User: A tyrosine on a target helix stands out at this site, with a binder helix and loop wrapped around it. The target is a bacterial GNAT family acetyltransferase: MKRIEDKDILPYNFFAYKGIYTGALGNMRYRIWRTGEKPDFILVACAWAGPMAYAYIPDEDKTTAEFEASEEGRLAAIEWLNEEYEKGSWEPKEH

The starting design is an 88-residue minibinder: SQALFEQEVDATYESVVSGMVMYIGIARKIEPDDDDAVDALMNAILNDKEAKRRVKKHIRKAGGKLPRKELEKAYTAFGKEFLAKLNN

A model of the two together, with the target as the first chain:
């Protein structure tokens, strides 16, 4: 059985430099990035049913959560993505 | 389909550019919360048409996706190359 592991996601410093990472767990696609302004940065994780890329998905078809802008927040985002994967069916959807 | 492939290439390109910014930022001792400096570097890379062409060519050859290890290799190599250009 597949899950997102710590080693599959770039370390927090990547996101600190405004890094954007897009990955997939089965047909659940996800995107992780930092947003906000100093000192109120946040780390965001977003998941949606593939196959289309983030930009082509209506907001109502995206599931999003916010986390602390830190290594701890990165780990929480990974846990959240795995929980979302287990909760949903993630059937393919084209727009 | 070809449209889905190009969507994937564009998403991967975004990640490679972001990693290049990190590589160069660290090398130049730019703090990650220095938004103006980080944004200026990002824009310099995004506006370099030759760098864009070469990065996207690499991504297409890899099938449009770069898992973490391949992404790290790509943005390190292209970051080093772009840094060398900036230093000249």
């Amino acid at each position: 059985m597949k899950r997102i592991e710590d080693k599959d996601i770039l370390p927090y410093n990547f996101f600190a430099y405004k890094g954007i990472y897009t990955g997939a767990l089965g047909n659940m696609r996800y995107r992780i990035w930092r947003t906000g302004e100093k000192p109120d940065f946040i780390l965001v994780a977003c998941a949606w049913a593939g196959p289309m890329a983030y930009a082509y998905i209506p907001d109502e078809d995206k599931t999003t959560a916010e986390f602390e802008a830190s290594e701890e927040g990165r780990l929480a985002a990974i846990e959240w993505l795995n929980e979302e994967y287990e909760k949903g069916s993630w059937e393919p959807k084209e727009h | 389909s070809q449209a889905l492939f190009e969507q994937e290439v564009d998403a991967t390109y975004e990640s490679v550019v972001s990693g290049m910014v990190m590589y160069i930022g660290i090398a130049r001792k730019i703090e990650p919360d220095d938004d103006d400096a980080v944004d200026a570097l990002m824009n310099a890379i995004l506006n370099d048409k030759e760098a864009k062409r070469r990065v996207k060519k690499h991504i297409r050859k890899a099938g449009g996706k770069l898992p973490r290890k391949e992404l790290e290799k790509a943005y390190t190599a292209f970051g080093k190359e772009f840094l060398a250009k900036l230093n000249n």

How should I read the candidates?

Expert: Every structure and effect on binding is a computed best guess, not a measurement. Each candidate is compared with the parent sequence, the best design so far. Replaced residues are the binder's, and their contact partners are the target's.

User: V21 grazes that tyrosine, target Y17, and L71 rests on Y21. True or false: V21->D with L71->K changes predicted binding very little.

Expert: False; it deteriorates sharply, leaving no reliable pose. Charges may be costly at these greasy positions.

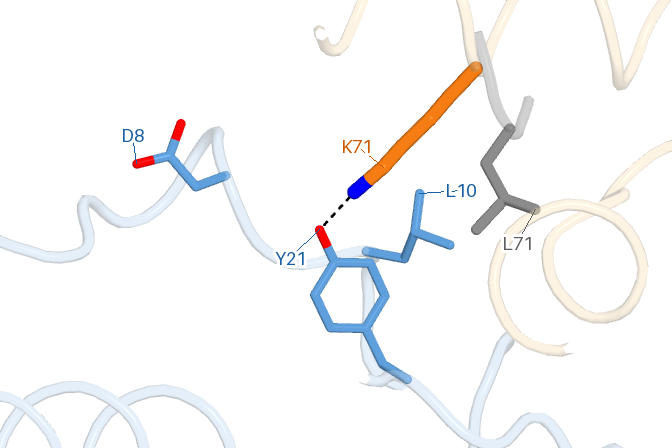
L71->K near target D8, L10 and Y21, with the old side chain gray, the new one orange and target residues blue. In every panel, a dashed line is a polar contact in that particular model; only those that persist from model to model count as bonds in the text.

User: A11 has no lasting contact, and E31 brushes Y17. True or false: A11->E with E31->K is predicted to bind less tightly.

Expert: False; modelled binding tightens, and this becomes the parent sequence. E11 forms a salt bridge with R29, lies against T22 and A53, and hydrogen-bonds to T22 and the Y54 backbone. K31 still only brushes Y17, so E11 is the likelier contributor.

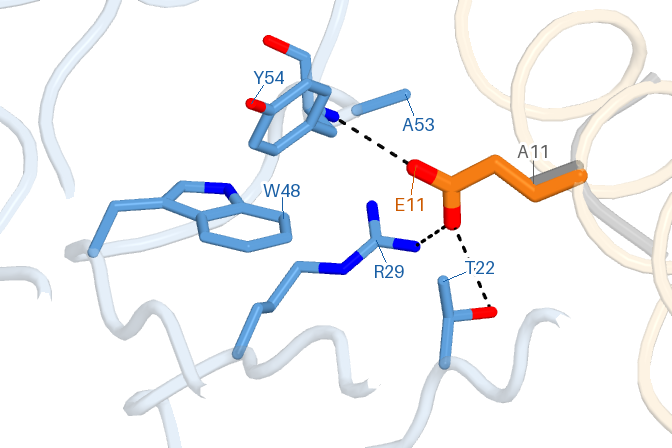
A11->E near target T22, R29, W48, A53 and Y54.

User: P32 covers A16 and Y17, and L71 meets Y21. R68 lies along D8, I9 and L10, hydrogen-bonding to the K7 and I9 backbones. What do you anticipate from P32->K, R68->T and L71->Q?

Expert: A steep predicted decline, with no dependable pose. Threonine probably cannot match arginine's reach, though any of these replacements could be responsible.

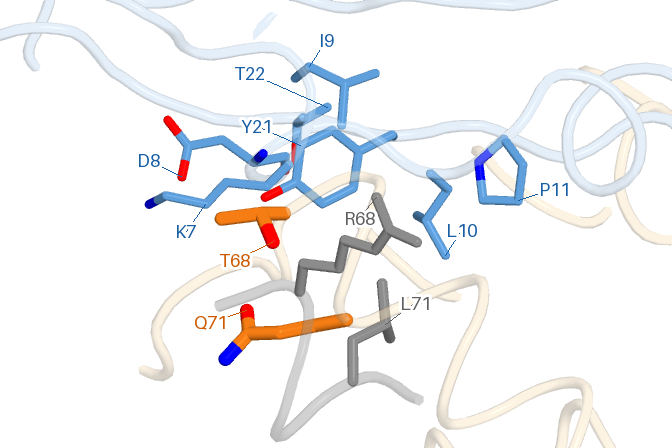
R68->T and L71->Q overlaid on the earlier pose, near target residues K7 to P11, Y21 and T22.

User: S18 nestles against F14 and G19, while V21 skims Y17. Which way does predicted binding move with S18->R and V21->L?

Expert: Downward. R18 reaches K18, G19 and I20, and L21 gains nothing. Binder L4 and D33 lose contacts, suggesting that the bulky arginine shifts the fit.

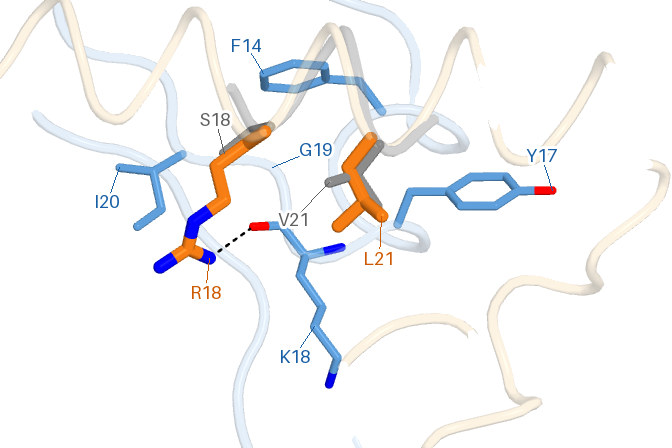
S18->R and V21->L near target F14, Y17, K18, G19 and I20.

User: L4 touches P51 and M52, E8 pairs with R29, and E14 lies on I20 while pairing with R31. Do L4->Q, E8->N and E14->D leave predicted binding much the same?

Expert: No, it weakens. Q4 keeps only P51, N8 hydrogen-bonds to R29, and D14 loses its partners, probably because aspartate is too short.

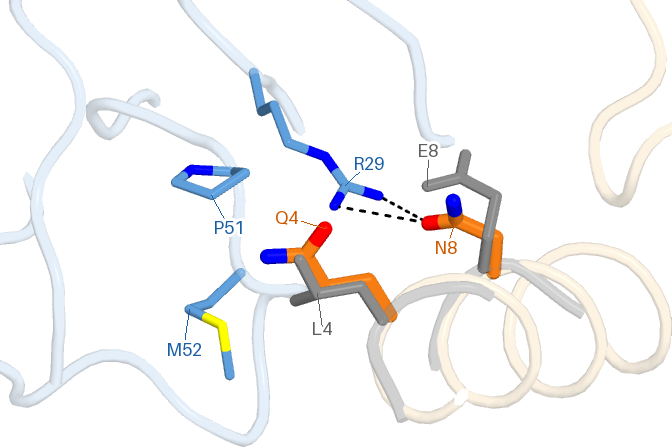
L4->Q and E8->N near target R29, P51 and M52.

User: E8 pairs with R29, M42 grazes K18, and T76 has no steady partner. Is the candidate with E8->R, M42->R and T76->I predicted to bind less tightly?

Expert: No, more tightly, and it becomes the parent sequence. R8 lies against R29 despite their like charges and hydrogen-bonds to the P51 backbone. R42 bonds to the K18 backbone, while I76 stays unengaged. These backbone bonds may outweigh the lost salt bridge.

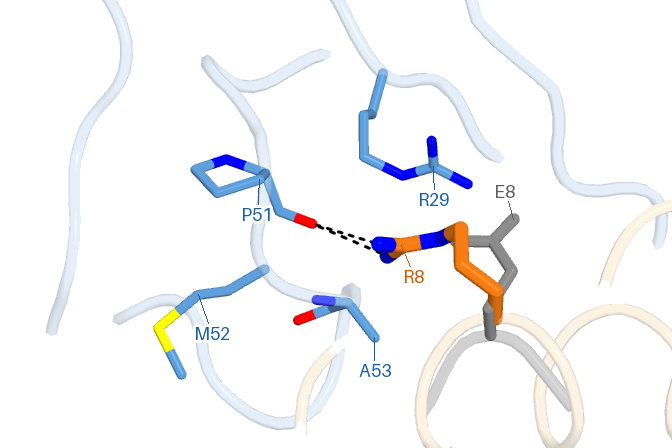
E8->R near target R29, P51, M52 and A53.

User: P32 sits on A16 and Y17, and E72 on L10. What would you expect from P32->I with E72->L?

Expert: A predicted decline. I32 keeps proline's partners, but L72 leaves L10, and binder R68 slips off I9. Proline's rigidity may also help shape the loop.

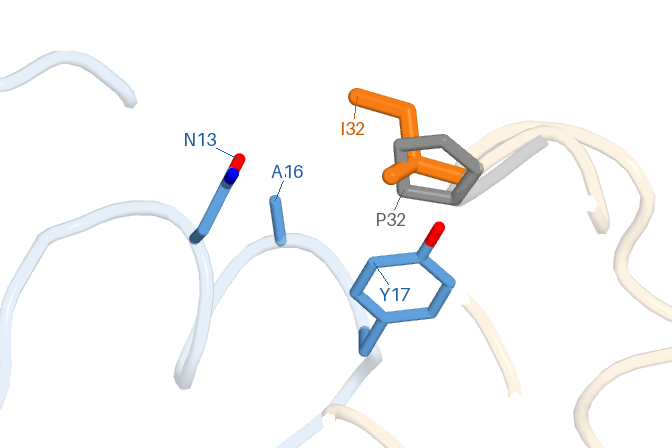
P32->I near target N13, A16 and Y17.

User: E14 meets I20 and R31, D33 pairs with K38 and touches F41, and D35 now pairs with R34, close to E37. Where do E14->G, D33->L and D35->N take predicted binding?

Expert: Down. G14 hardly reaches I20, and L33 keeps only F41. N35 hydrogen-bonds to R34, E37 and the G36 backbone, which apparently cannot offset the missing salt bridges.

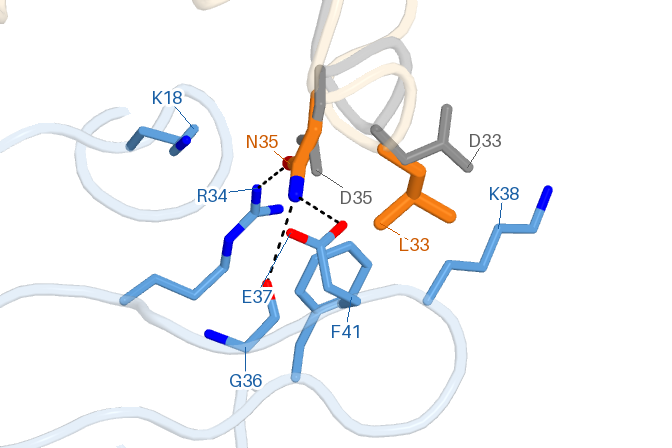
D35->N and D33->L near target K18, R34, G36, E37, K38 and F41.

User: E14 engages I20 and R31, while G25 and K31 skim Y17. True or false: E14->L, G25->M and K31->I hardly alter predicted binding.

Expert: False; it falls steeply, and no credible pose emerges. Leucine cannot pair with R31, and methionine may crowd Y17.

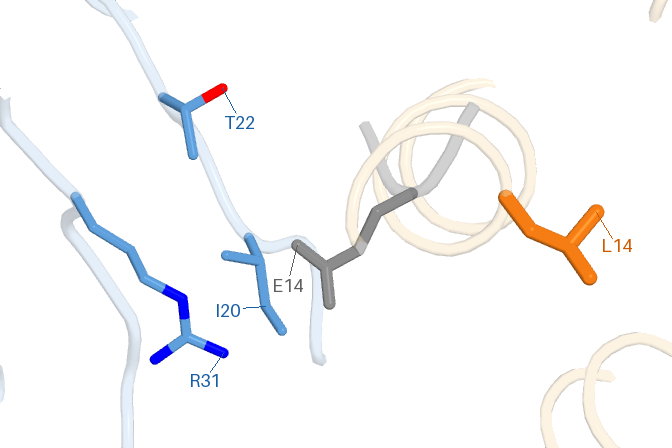
E14->L near target I20, T22 and R31.

User: L4 touches P51 and M52, S15 hydrogen-bonds to the I20 backbone, and L71 meets Y21. True or false: L4->K, S15->P and L71->N weaken predicted binding.

Expert: True, greatly. K4 pairs with E94 instead, P15 touches Y21, and N71 disengages. Proline probably distorts the binder's first helix, compounding the lost hydrophobic contacts.

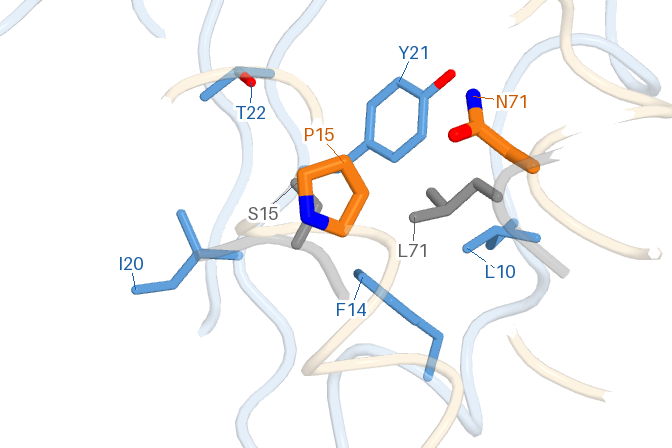
S15->P and L71->N near target L10, F14, I20, Y21 and T22.

User: Q7 lies on A53 and Y56 and bonds to the A53 backbone; L71 rests on Y21. What do you anticipate from Q7->H with L71->M?

Expert: Essentially no predicted change, so the parent sequence stays. H7 preserves glutamine's contacts and adds M52, while M71 merely grazes L10. Staying hydrophobic at binder position 71 may matter more than touching Y21.

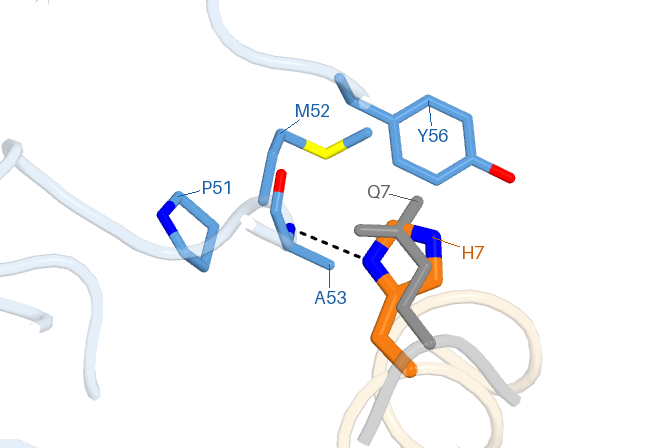
Q7->H near target P51, M52, A53 and Y56.

User: I26 touches Y17, D35 pairs with R34, and E72 touches L10. Which direction does predicted binding take with I26->R, D35->E and E72->D?

Expert: It stays about flat. R26 still lies on Y17, presumably through its long aliphatic stem. E35 moves to F41 and D72 scarcely reaches L10, so those original contacts look dispensable.

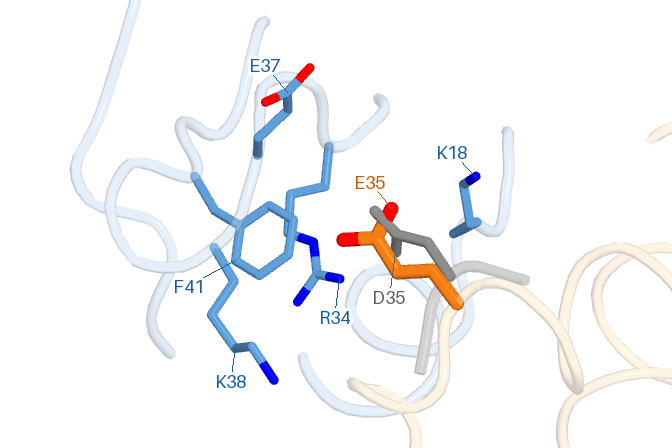
D35->E near target K18, R34, E37, K38 and F41.

User: Q7 meets A53 and Y56, and E11 meets T22, A53 and R29. Is predicted binding nearly unchanged by Q7->F with E11->S?

Expert: No, it deteriorates badly. F7 touches M52 and Y56 but cannot hydrogen-bond to A53, as histidine does. S11 keeps only T22. Both polar links probably matter.

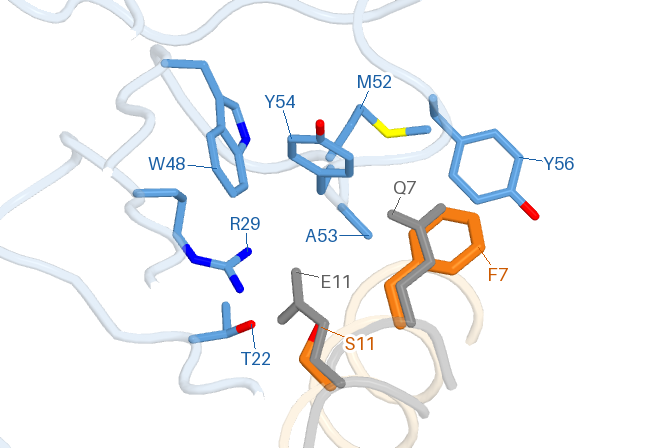
Q7->F and E11->S near target T22, R29, W48, M52, A53, Y54 and Y56.

User: E11 pairs with R29, I26 touches Y17, and D33 meets K38 and F41. Do E11->K, I26->S and D33->A loosen predicted binding?

Expert: Yes, by a wide margin. K11 has no stable partner, plausibly repelled by R29, and the small S26 and A33 hardly reach the target.

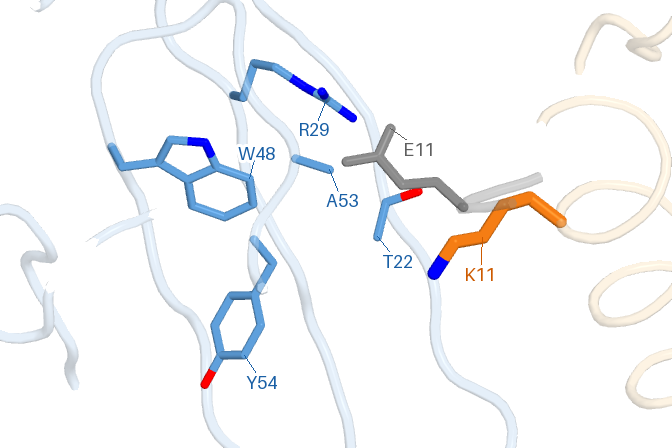
E11->K near target T22, R29, W48, A53 and Y54.

User: E14 engages I20 and R31, and Y75 covers target L10 and F14. What would you expect from E14->Y with Y75->V?

Expert: A large predicted decline. Neither new side chain holds a contact. Tyrosine lacks the charge for R31, and valine is probably too small to span the hydrophobic patch.

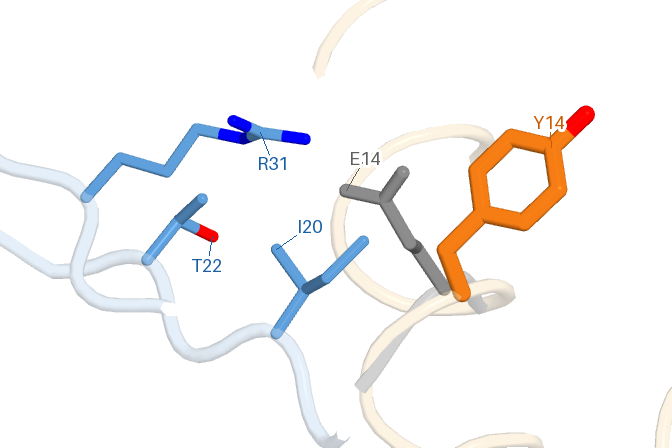
E14->Y near target I20, T22 and R31.

User: S15 bonds to the I20 backbone, and I26 touches Y17. Which way does predicted binding go with S15->L and I26->F?

Expert: It stays roughly level. L15 meets Y21, and F26 covers N13 and Y17. This packing may compensate for losing serine's bond and binder E14's salt bridge with R31.

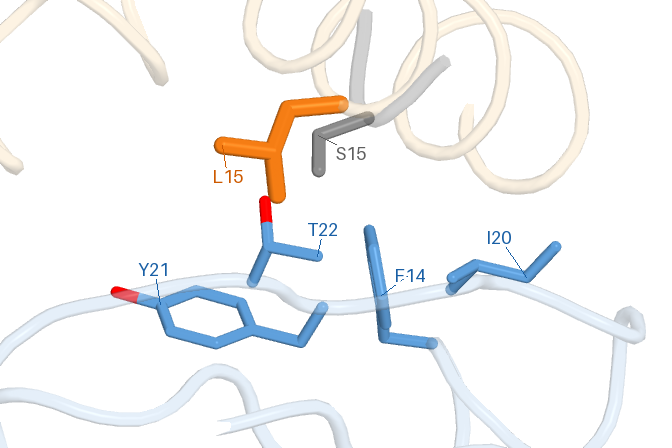
S15->L near target F14, I20, Y21 and T22.

User: R8 meets R29 and the P51 backbone, I26 touches Y17, and P32 covers A16 and Y17. True or false: R8->F, I26->M and P32->V barely change predicted binding.

Expert: False; it worsens. M26 and V32 keep the same partners, while F8 retains R29 without bonding to P51. That loss or a looser loop could explain it.

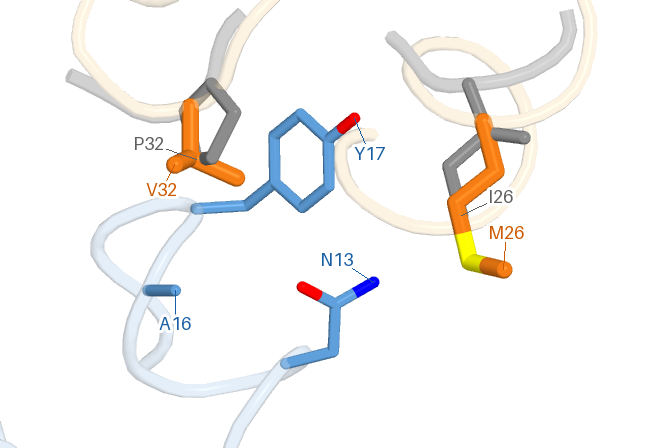
P32->V and I26->M near target N13, A16 and Y17.

User: D39 pairs with K18, and Y75 covers L10 and F14. True or false: D39->Y with Y75->D is predicted to bind less tightly.

Expert: True. Y39 touches K18 without a salt bridge, though binder D35 switches from R34 to supply one. D75 disengages, probably being too short and polar for its patch.

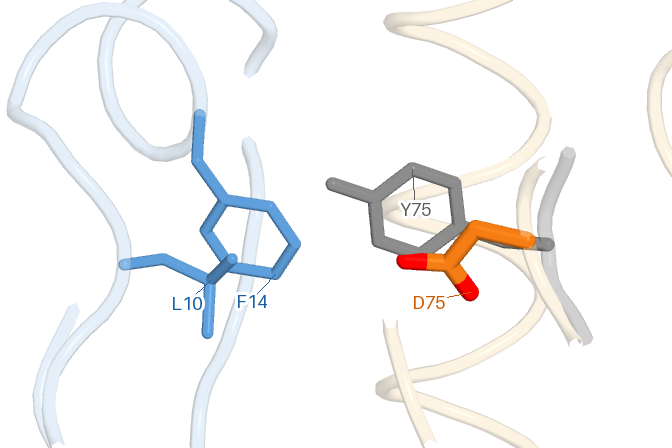
Y75->D near target L10 and F14.

User: Which design comes out best, and what does this target want?

Expert: The best carries A11->E, E31->K, E8->R, M42->R and T76->I. It has a confidently modelled interface and far better predicted binding than the start: SQALFEQRVDETYESVVSGMVMYIGIARKIKPDDDDAVDALRNAILNDKEAKRRVKKHIRKAGGKLPRKELEKAYIAFGKEFLAKLNN

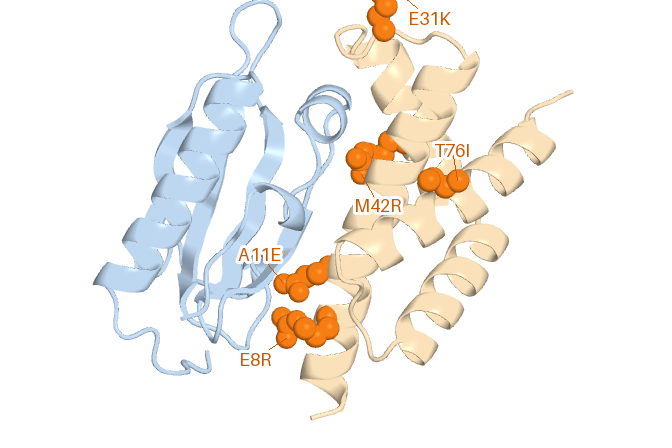
The final complex, with the target pale blue, the binder pale orange and side chains that differ from the start as orange spheres.

Since replacements come in groups, individual roles are inferred. Along the binder's first helix, the predictions favor glutamates at 11 and 14 facing target R29 and R31, a hydrogen-bonding glutamine or histidine at 7, arginine at 8 and a small residue at 18. Around target Y17, they favor keeping binder M22 and P32, with a sizeable side chain at 26. Binder D33 suits target K38, while D39 and R42 suit target K18. In the fourth helix, they favor R68, a hydrophobic residue at 71, and tyrosine at 75 over target L10 and F14.

They argue against proline at binder position 15, losing the glutamate at 11 or 14, polar residues at 71 and small ones at 75.